A binder at this site has to cover small nonpolar side chains set among charged ones on the target's helices, next to strands of similarly mixed chemistry. The target was a cysteine dioxygenase family protein from a Xanthomonadales bacterium, and the starting design was a 67-residue helical minibinder with an acidic tail. All structures and binding effects here are model predictions, and experiments might show otherwise.

Target: MSCPSFQPSHPLIQAVDRCVDSASDEVCTAALRKTLCQMIRNGQLQLPDEVYEPVTGHYARRELYRSDRYGYSMIAMTWGPGQGTPIHDHSGMWCVEGVIRGTIEVVQYEMTGCSGERFRFEERGCIQAGEGSAGSLLPPHEYHTIANPSDSEVAVSLHIYKGDMCRCAVFSPEGDNWYGRQWRDLGLD

Starting design: MKTEEELLEELIELIDKIWLLKQMARNTKNEETKKRLKRKLRKARKKFAKKEKELPSMPDFDEEDEQ

The predicted pose of the binder on its target:
């Protein structure tokens, strides 16, 4: 059974609708980042209970809303202790994300070169993002890893994507900061 | 001189104003009122477009959490 979705009348949904309706991607992501941060810190977001339950072997992805009119989606991610991602992109879409519970470690990367099907990345920042933190990704600044640094606590983040985020590129290390690219289909839990 | 935060707040206010004007124009039955609302909407969209050019790129995550 999937998680219950947000209602169209929910304040966050109304805020996303207004932003995507009227703003460029740059302004939309900045406005949504601010709004999401405020709503989390003010206790205005109540997520379904199952979002706080990790799954074994991988972080969980649960879709809480999909806009028929505008096409954006909202995915809750549940990070069990030590769960994380490789370096990945977001299929050319912007993303706005906020931390609902716990802490995630976000490492930002810049793609600095390619040679055939090999890619070079350099770390540009590392941040410990706690509850009430929000961030955004907008191409070409779209590469990062996310991990739950706790060995005992669950972390939860909420992600808003421009569209249906069902596939991305992931980058696996091949030594000396070179990476190979693989395409990954992203399922729901 | 306006900060990035002040510019963003003004842009958010314009987003809300544009949304409200769109709803009011859609819902009114009076044609003269609808025309006035559409003129106000065009002005708000023009102001928004001009102002959004002033906003620089933003970082991935909120810088305040690095402390």
């Amino acid at each position: 059974m999937s998680c219950p979705s947000f209602q169209p009348s929910h304040p966050l949904i109304q805020a996303v609708d207004r932003c995507v309706d009227s703003a460029s991607d740059e302004v939309c992501t900045a406005a949504l980042r601010k709004t999401l941060c405020q709503m989390i810190r003010n206790g205005q977001l109540q997520l379904p209970d199952e979002v706080y339950e990790p799954v074994t072997g991988h972080y969980a992805r649960r879709e809480l809303y999909r806009s028929d009119r505008y096409g954006y989606s909202m995915i809750a991610m549940t990070w069990g202790p030590g769960q994380g991602t490789p370096i990945h992109d977001h299929s050319g879409m912007w993303c706005v994300e906020g931390v609902i519970r716990g802490t995630i470690e976000v490492v930002q990367y810049e793609m600095t070169g390619c040679s055939g099907e090999r890619f070079r990345f350099e770390e540009r920042g590392c941040i410990q993002a706690g509850e009430g933190s929000a961030g955004s990704l907008l191409p070409p600044h779209e590469y990062h890893t996310i991990a739950n640094p706790s060995d005992s606590e669950v972390a939860v983040s909420l992600h808003i994507y421009k569209g249906d985020m069902c596939r991305c590129a992931v980058f696996s290390p091949e030594g000396d900061n070179w990476y190979g690219r693989q395409w990954r289909d992203l399922g729901l839990d | 001189m306006k900060t990035e935060e002040e510019l963003l707040e003004e842009l958010i206010e314009l987003i809300d104003k544009i949304w409200l004007l769109k709803q009011m124009a859609r819902n009114t039955k009076n044609e003269e009122t609808k025309k006035r609302l559409k003129r106000k909407l065009r002005k708000a969209r023009k102001k928004f477009a001009k102002k959004e050019k002033e906003l620089p790129s933003m970082p991935d995550f909120d810088e305040e959490d690095e402390q």

## Position 22

With tyrosine in place of the binder's Lys22, predicted binding was severely impaired. This first-helix lysine had formed a salt bridge with target Asp21, despite lying near target Arg69. The variant could not be placed reliably on the target, perhaps because neutral tyrosine cannot supply that charge pair.

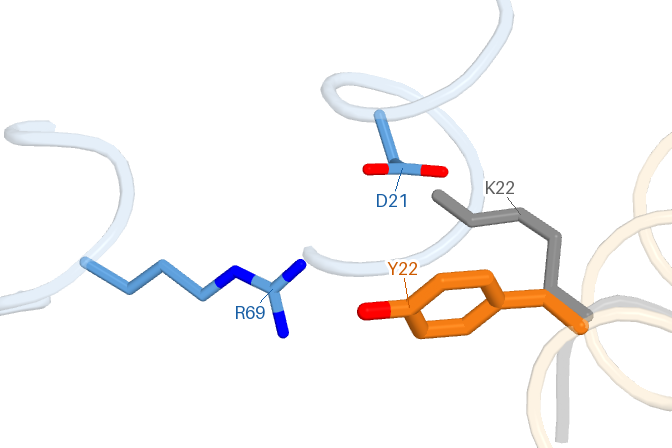
Tyrosine (orange) in place of Lys22 (gray), with target Asp21 and Arg69 (blue). Throughout, dashed lines are the polar contacts of just the one model drawn; the text follows the consensus of the predictions, so the two can differ.

## Positions 60 and 61

The next variant put proline in place of Asp60 and threonine in place of Phe61, both in the tail. Neither it nor the starting design was predicted to bind better. The binder shifted, and position 60 moved from target Gln108 to Leu138 and His141. Phenylalanine's broad contact with the target's strands, including Val106 and Ile127, gave way to a backbone hydrogen bond with target Ser136. New bonds from binder Glu64 to target Arg33 and Ala134 may have compensated. Neither replacement was kept.

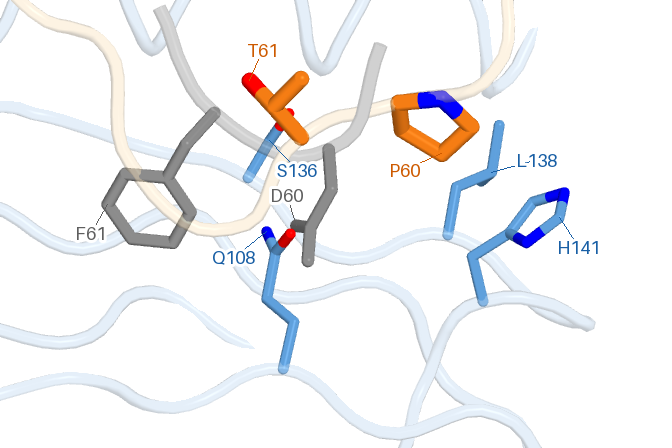
Proline in place of Asp60 and threonine in place of Phe61, with the old binder overlaid on the new pose, beside target Gln108, Ser136, Leu138 and His141.

## Position 8

Bearing aspartate in place of Leu8, the binder was predicted to bind far less strongly. The first-helix leucine had rested against target Ala30 and Ala31. No dependable complex emerged, plausibly because those methyl side chains offer a charge nothing in return for lost water.

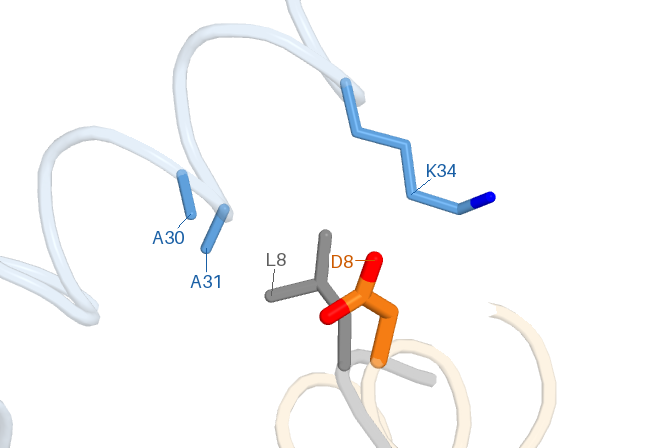
Aspartate in place of Leu8, overlaid on the earlier pose, with target Ala30, Ala31 and Lys34.

## Position 62

Modelled binding was preserved with asparagine in place of Asp62. This tail position lost its backbone hydrogen bond to target Ala134 and only grazed the surface, which suggests that the bond was dispensable. The starting design remained the best design so far.

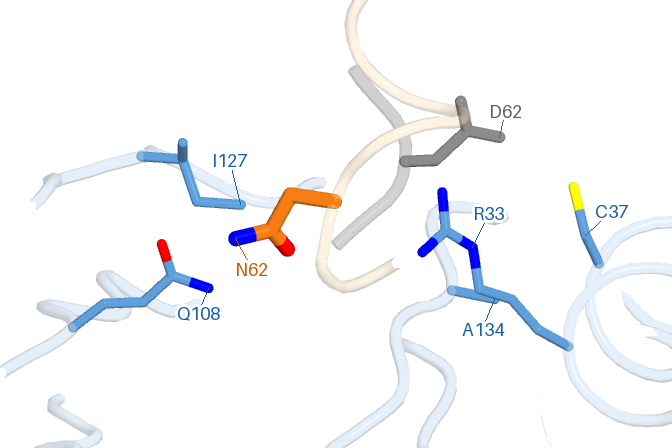
Asparagine in place of Asp62, near target Arg33, Gln108, Ile127 and Ala134.

## Position 55

Between the best design so far and a variant with valine in place of Leu55, the prediction favored neither. Both side chains met target Val27 from the loop after the second helix, so the smaller one apparently sufficed. Leucine stayed.

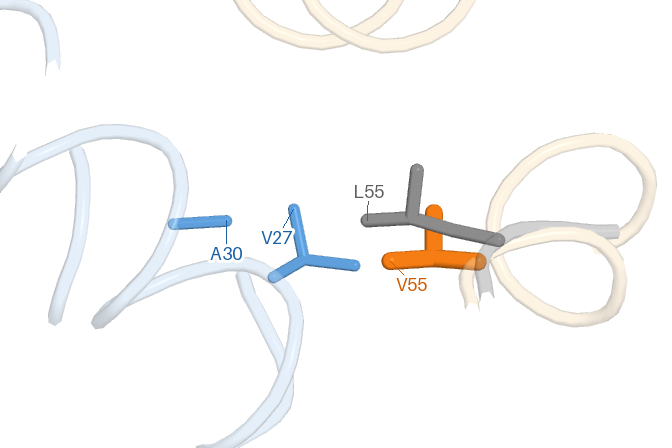
Valine in place of Leu55, with target Val27 and Ala30.

## Positions 8 and 66

With arginine in place of Leu8 and glutamine in place of Glu66, the binder was expected to hold the target far more weakly. It found no reliable placement. Glu66, in the tail, had made no lasting contact, so suspicion falls on exchanging leucine for a charge beside target Ala30 and Ala31, although neither replacement was tested alone.

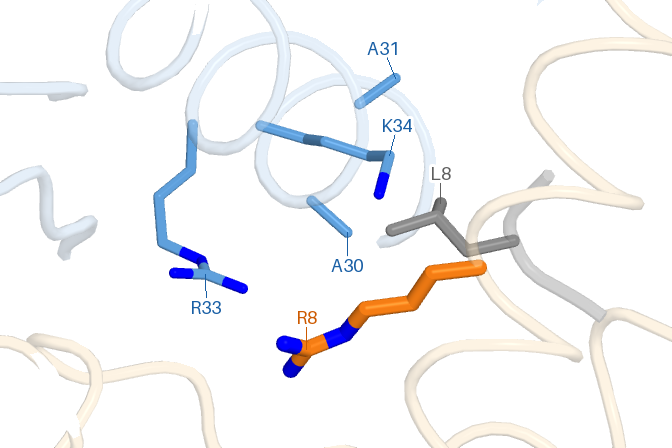
Arginine in place of Leu8, with target Ala30, Ala31, Arg33 and Lys34.

## Position 12

With methionine in place of Ile12, predicted binding improved. From the first helix, isoleucine had touched target Ala31, while methionine also reached target Lys34. Its longer, flexible chain probably suited the hydrocarbon stem of that lysine. The backbone bond from binder Asp62 to target Ala134 disappeared, but methionine was carried forward in the best design so far.

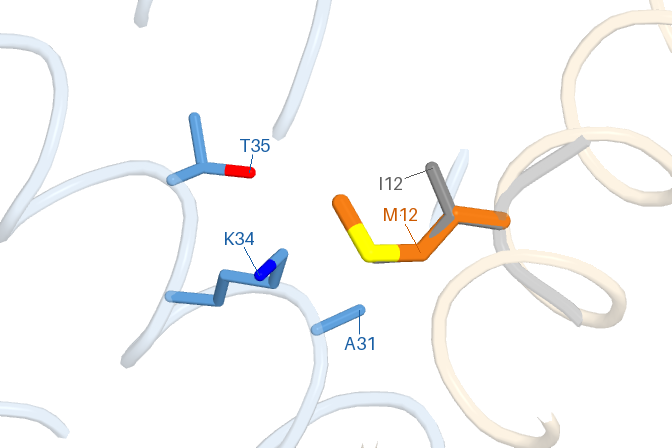
Methionine in place of Ile12, with target Ala31, Lys34 and Thr35.

## Position 15

Of the best design so far and a variant with valine in place of Ile15, the former was the better predicted binder. This first-helix position traded target Arg18 and Cys19 for Ser22 and Ala23. Binder Glu52 also lost its hydrogen bond to the backbone of target Ser24 and approached the like-charged target Glu26. The shorter side chain may have let the helices settle less favorably.

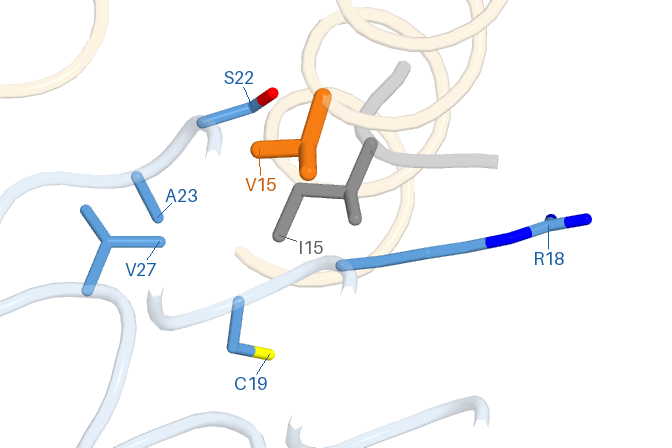
Valine in place of Ile15, with target Arg18, Cys19, Ser22 and Ala23.

## Positions 8 and 52

Carrying phenylalanine in place of Leu8 and arginine in place of Glu52, the binder had far weaker computed binding. Leucine had fitted against target Ala30, Ala31 and Lys34, while the second-helix glutamate had hydrogen-bonded to target Ser24. Aromatic bulk, charge reversal or both could explain why no convincing complex formed.

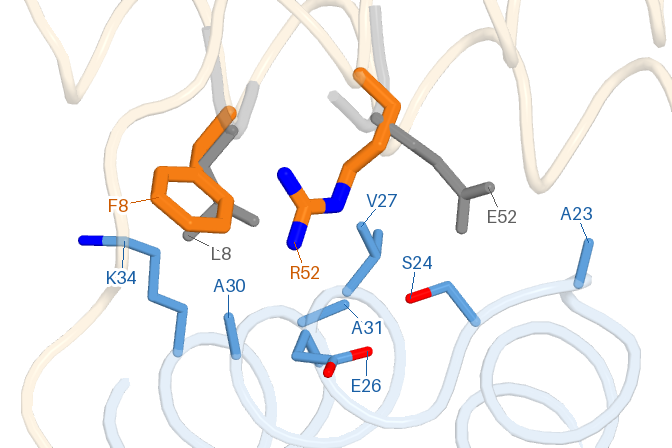
Phenylalanine in place of Leu8 and arginine in place of Glu52, with target Ser24, Val27, Ala30, Ala31 and Lys34.

## Position 66

With tryptophan in place of Glu66, modelled binding improved. Glutamate had merely brushed target Gln128. In a shifted pose, tryptophan spread across target Glu97, Val99, Val106, Ile127, Ala129 and Ser133 through Gly135, and made a backbone hydrogen bond to Ala134. Its large ring probably suited this mostly nonpolar patch, part of which binder Phe61 vacated. The replacement joined Met12 in the best design so far.

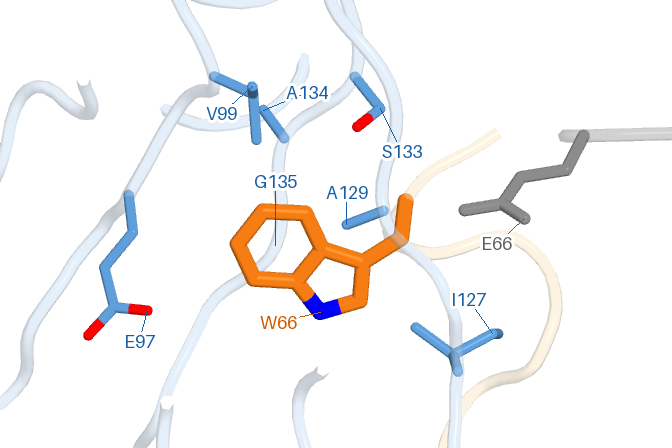
Tryptophan in place of Glu66, with the old binder overlaid on the new pose, beside target Glu97, Val99, Ile127 and Ala134.

## Position 26

A variant with glutamine in place of Arg26 was about level with the best design so far in predicted binding. It removed a first-helix positive charge near target Arg69 and formed no persistent contact of its own. Any repulsion there was presumably minor, and arginine stayed.

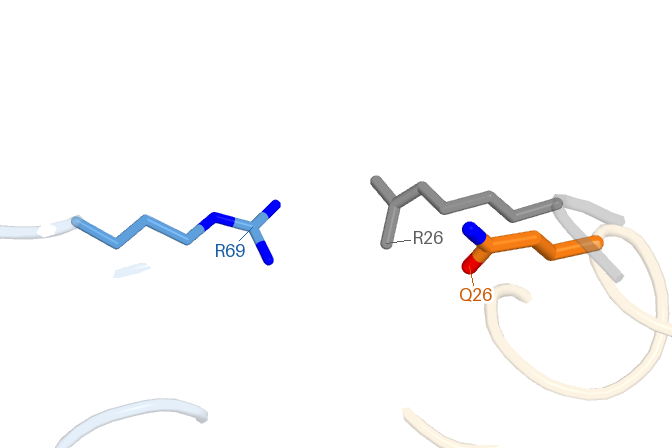
Glutamine in place of Arg26, with target Arg69.

## Position 64

Given asparagine in place of Glu64, the binder was predicted to bind about as strongly as before. A glancing contact with target Arg33 vanished, as did hydrogen bonds from binder Asp65 and Trp66 to the target's backbone. These tail interactions seemed to matter little, and the replacement was not adopted.

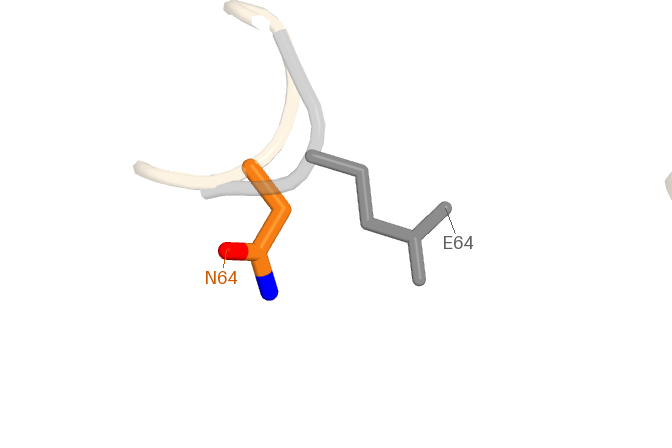
Asparagine in place of Glu64, with no target residue near enough to draw.

## Positions 19 and 52

With lysine in place of Trp19 and tryptophan in place of Glu52, computed binding was greatly impaired. On the first helix, Trp19 had lain across target Asp17, Arg18 and Asp21. The variant gave up both that broad ring and the carboxylate that bonded to target Ser24. Its placement was uncertain, and the damage cannot be assigned to either replacement alone.

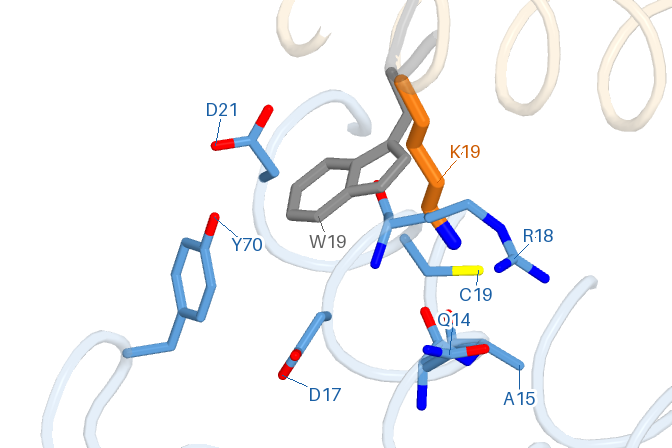
Lysine in place of Trp19, overlaid on the earlier pose, with target Asp17, Arg18 and Asp21.

## Position 12 again

Between a variant with histidine in place of Met12 and the best design so far, the latter was by far the better predicted binder. Histidine still met target Ala31 but missed Lys34. Binder Glu5 lost its salt bridge to that lysine, and binder Leu8 and Ile15 lost contact with target Ala31 and Cys19, respectively. A rigid, polar ring may have disturbed a helix face that accepted isoleucine and methionine.

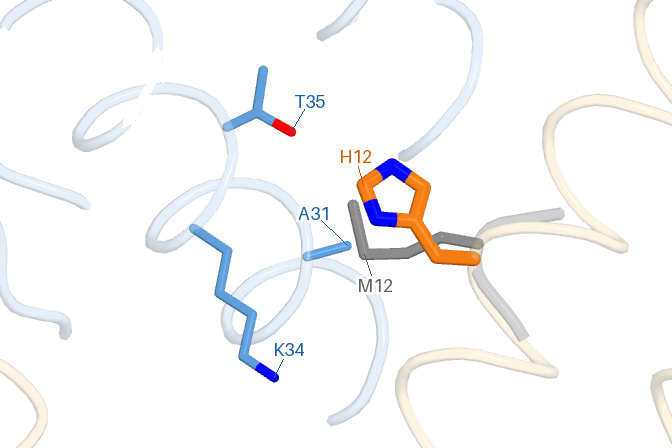
Histidine in place of Met12, with target Ala31, Lys34 and Thr35.

## Positions 55 and 65

Bearing tyrosine in place of Leu55 and glycine in place of Asp65, the binder was predicted to bind more strongly. Leucine had by now only skimmed target Val27, whereas tyrosine covered both Val27 and Ala30. Glycine surrendered aspartate's salt bridge with target Arg33 and hydrogen bond to target Ser136. Wider nonpolar contact, a freer tail or both may have outweighed those losses. Both replacements were kept.

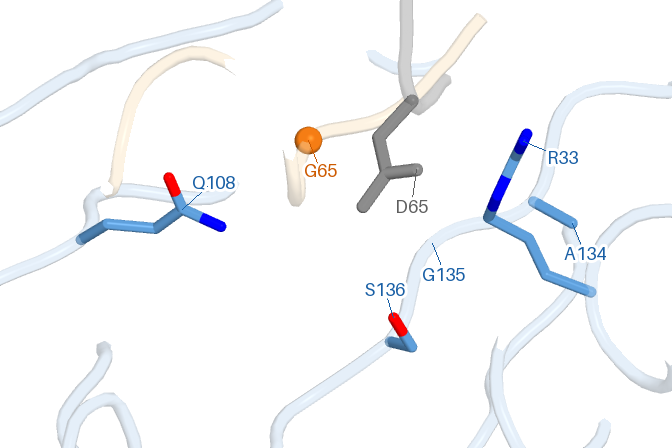
Glycine in place of Asp65, with target Arg33, Ala134, Gly135 and Ser136.

## What the target favored

The best design overall combined Met12, Tyr55, Gly65 and Trp66. Its interface was modelled with confidence, and its predicted binding was far better than the starting design's.

Final design: MKTEEELLEELMELIDKIWLLKQMARNTKNEETKKRLKRKLRKARKKFAKKEKEYPSMPDFDEEGWQ

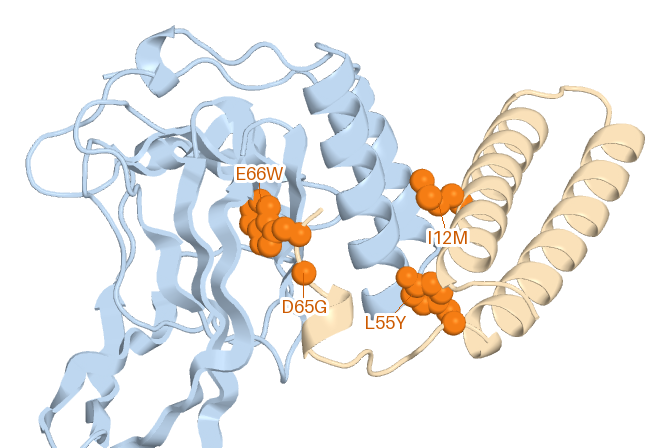
The final complex, with the target pale blue, the binder pale orange and the side chains that differ from the start as orange spheres.

The predictions favored an aliphatic binder face against the target's helices: leucine at 8 over target Ala30 and Ala31, methionine at 12 reaching target Lys34, and isoleucine at 15 against target Arg18 and Cys19. Nearby, they favored lysine at 22 opposite target Asp21. Binder Trp19 and Glu52 also looked worth retaining, though they were only replaced in paired variants. In the tail, tryptophan was preferred at 66 for the target's nonpolar strand patch, and tyrosine at 55 was favored together with glycine at 65. Individual hydrogen bonds along the tail appeared expendable.

The predictions argued against charge at binder position 8, histidine at 12, shortening to valine at 15 and exchanging the lysine at 22 for tyrosine.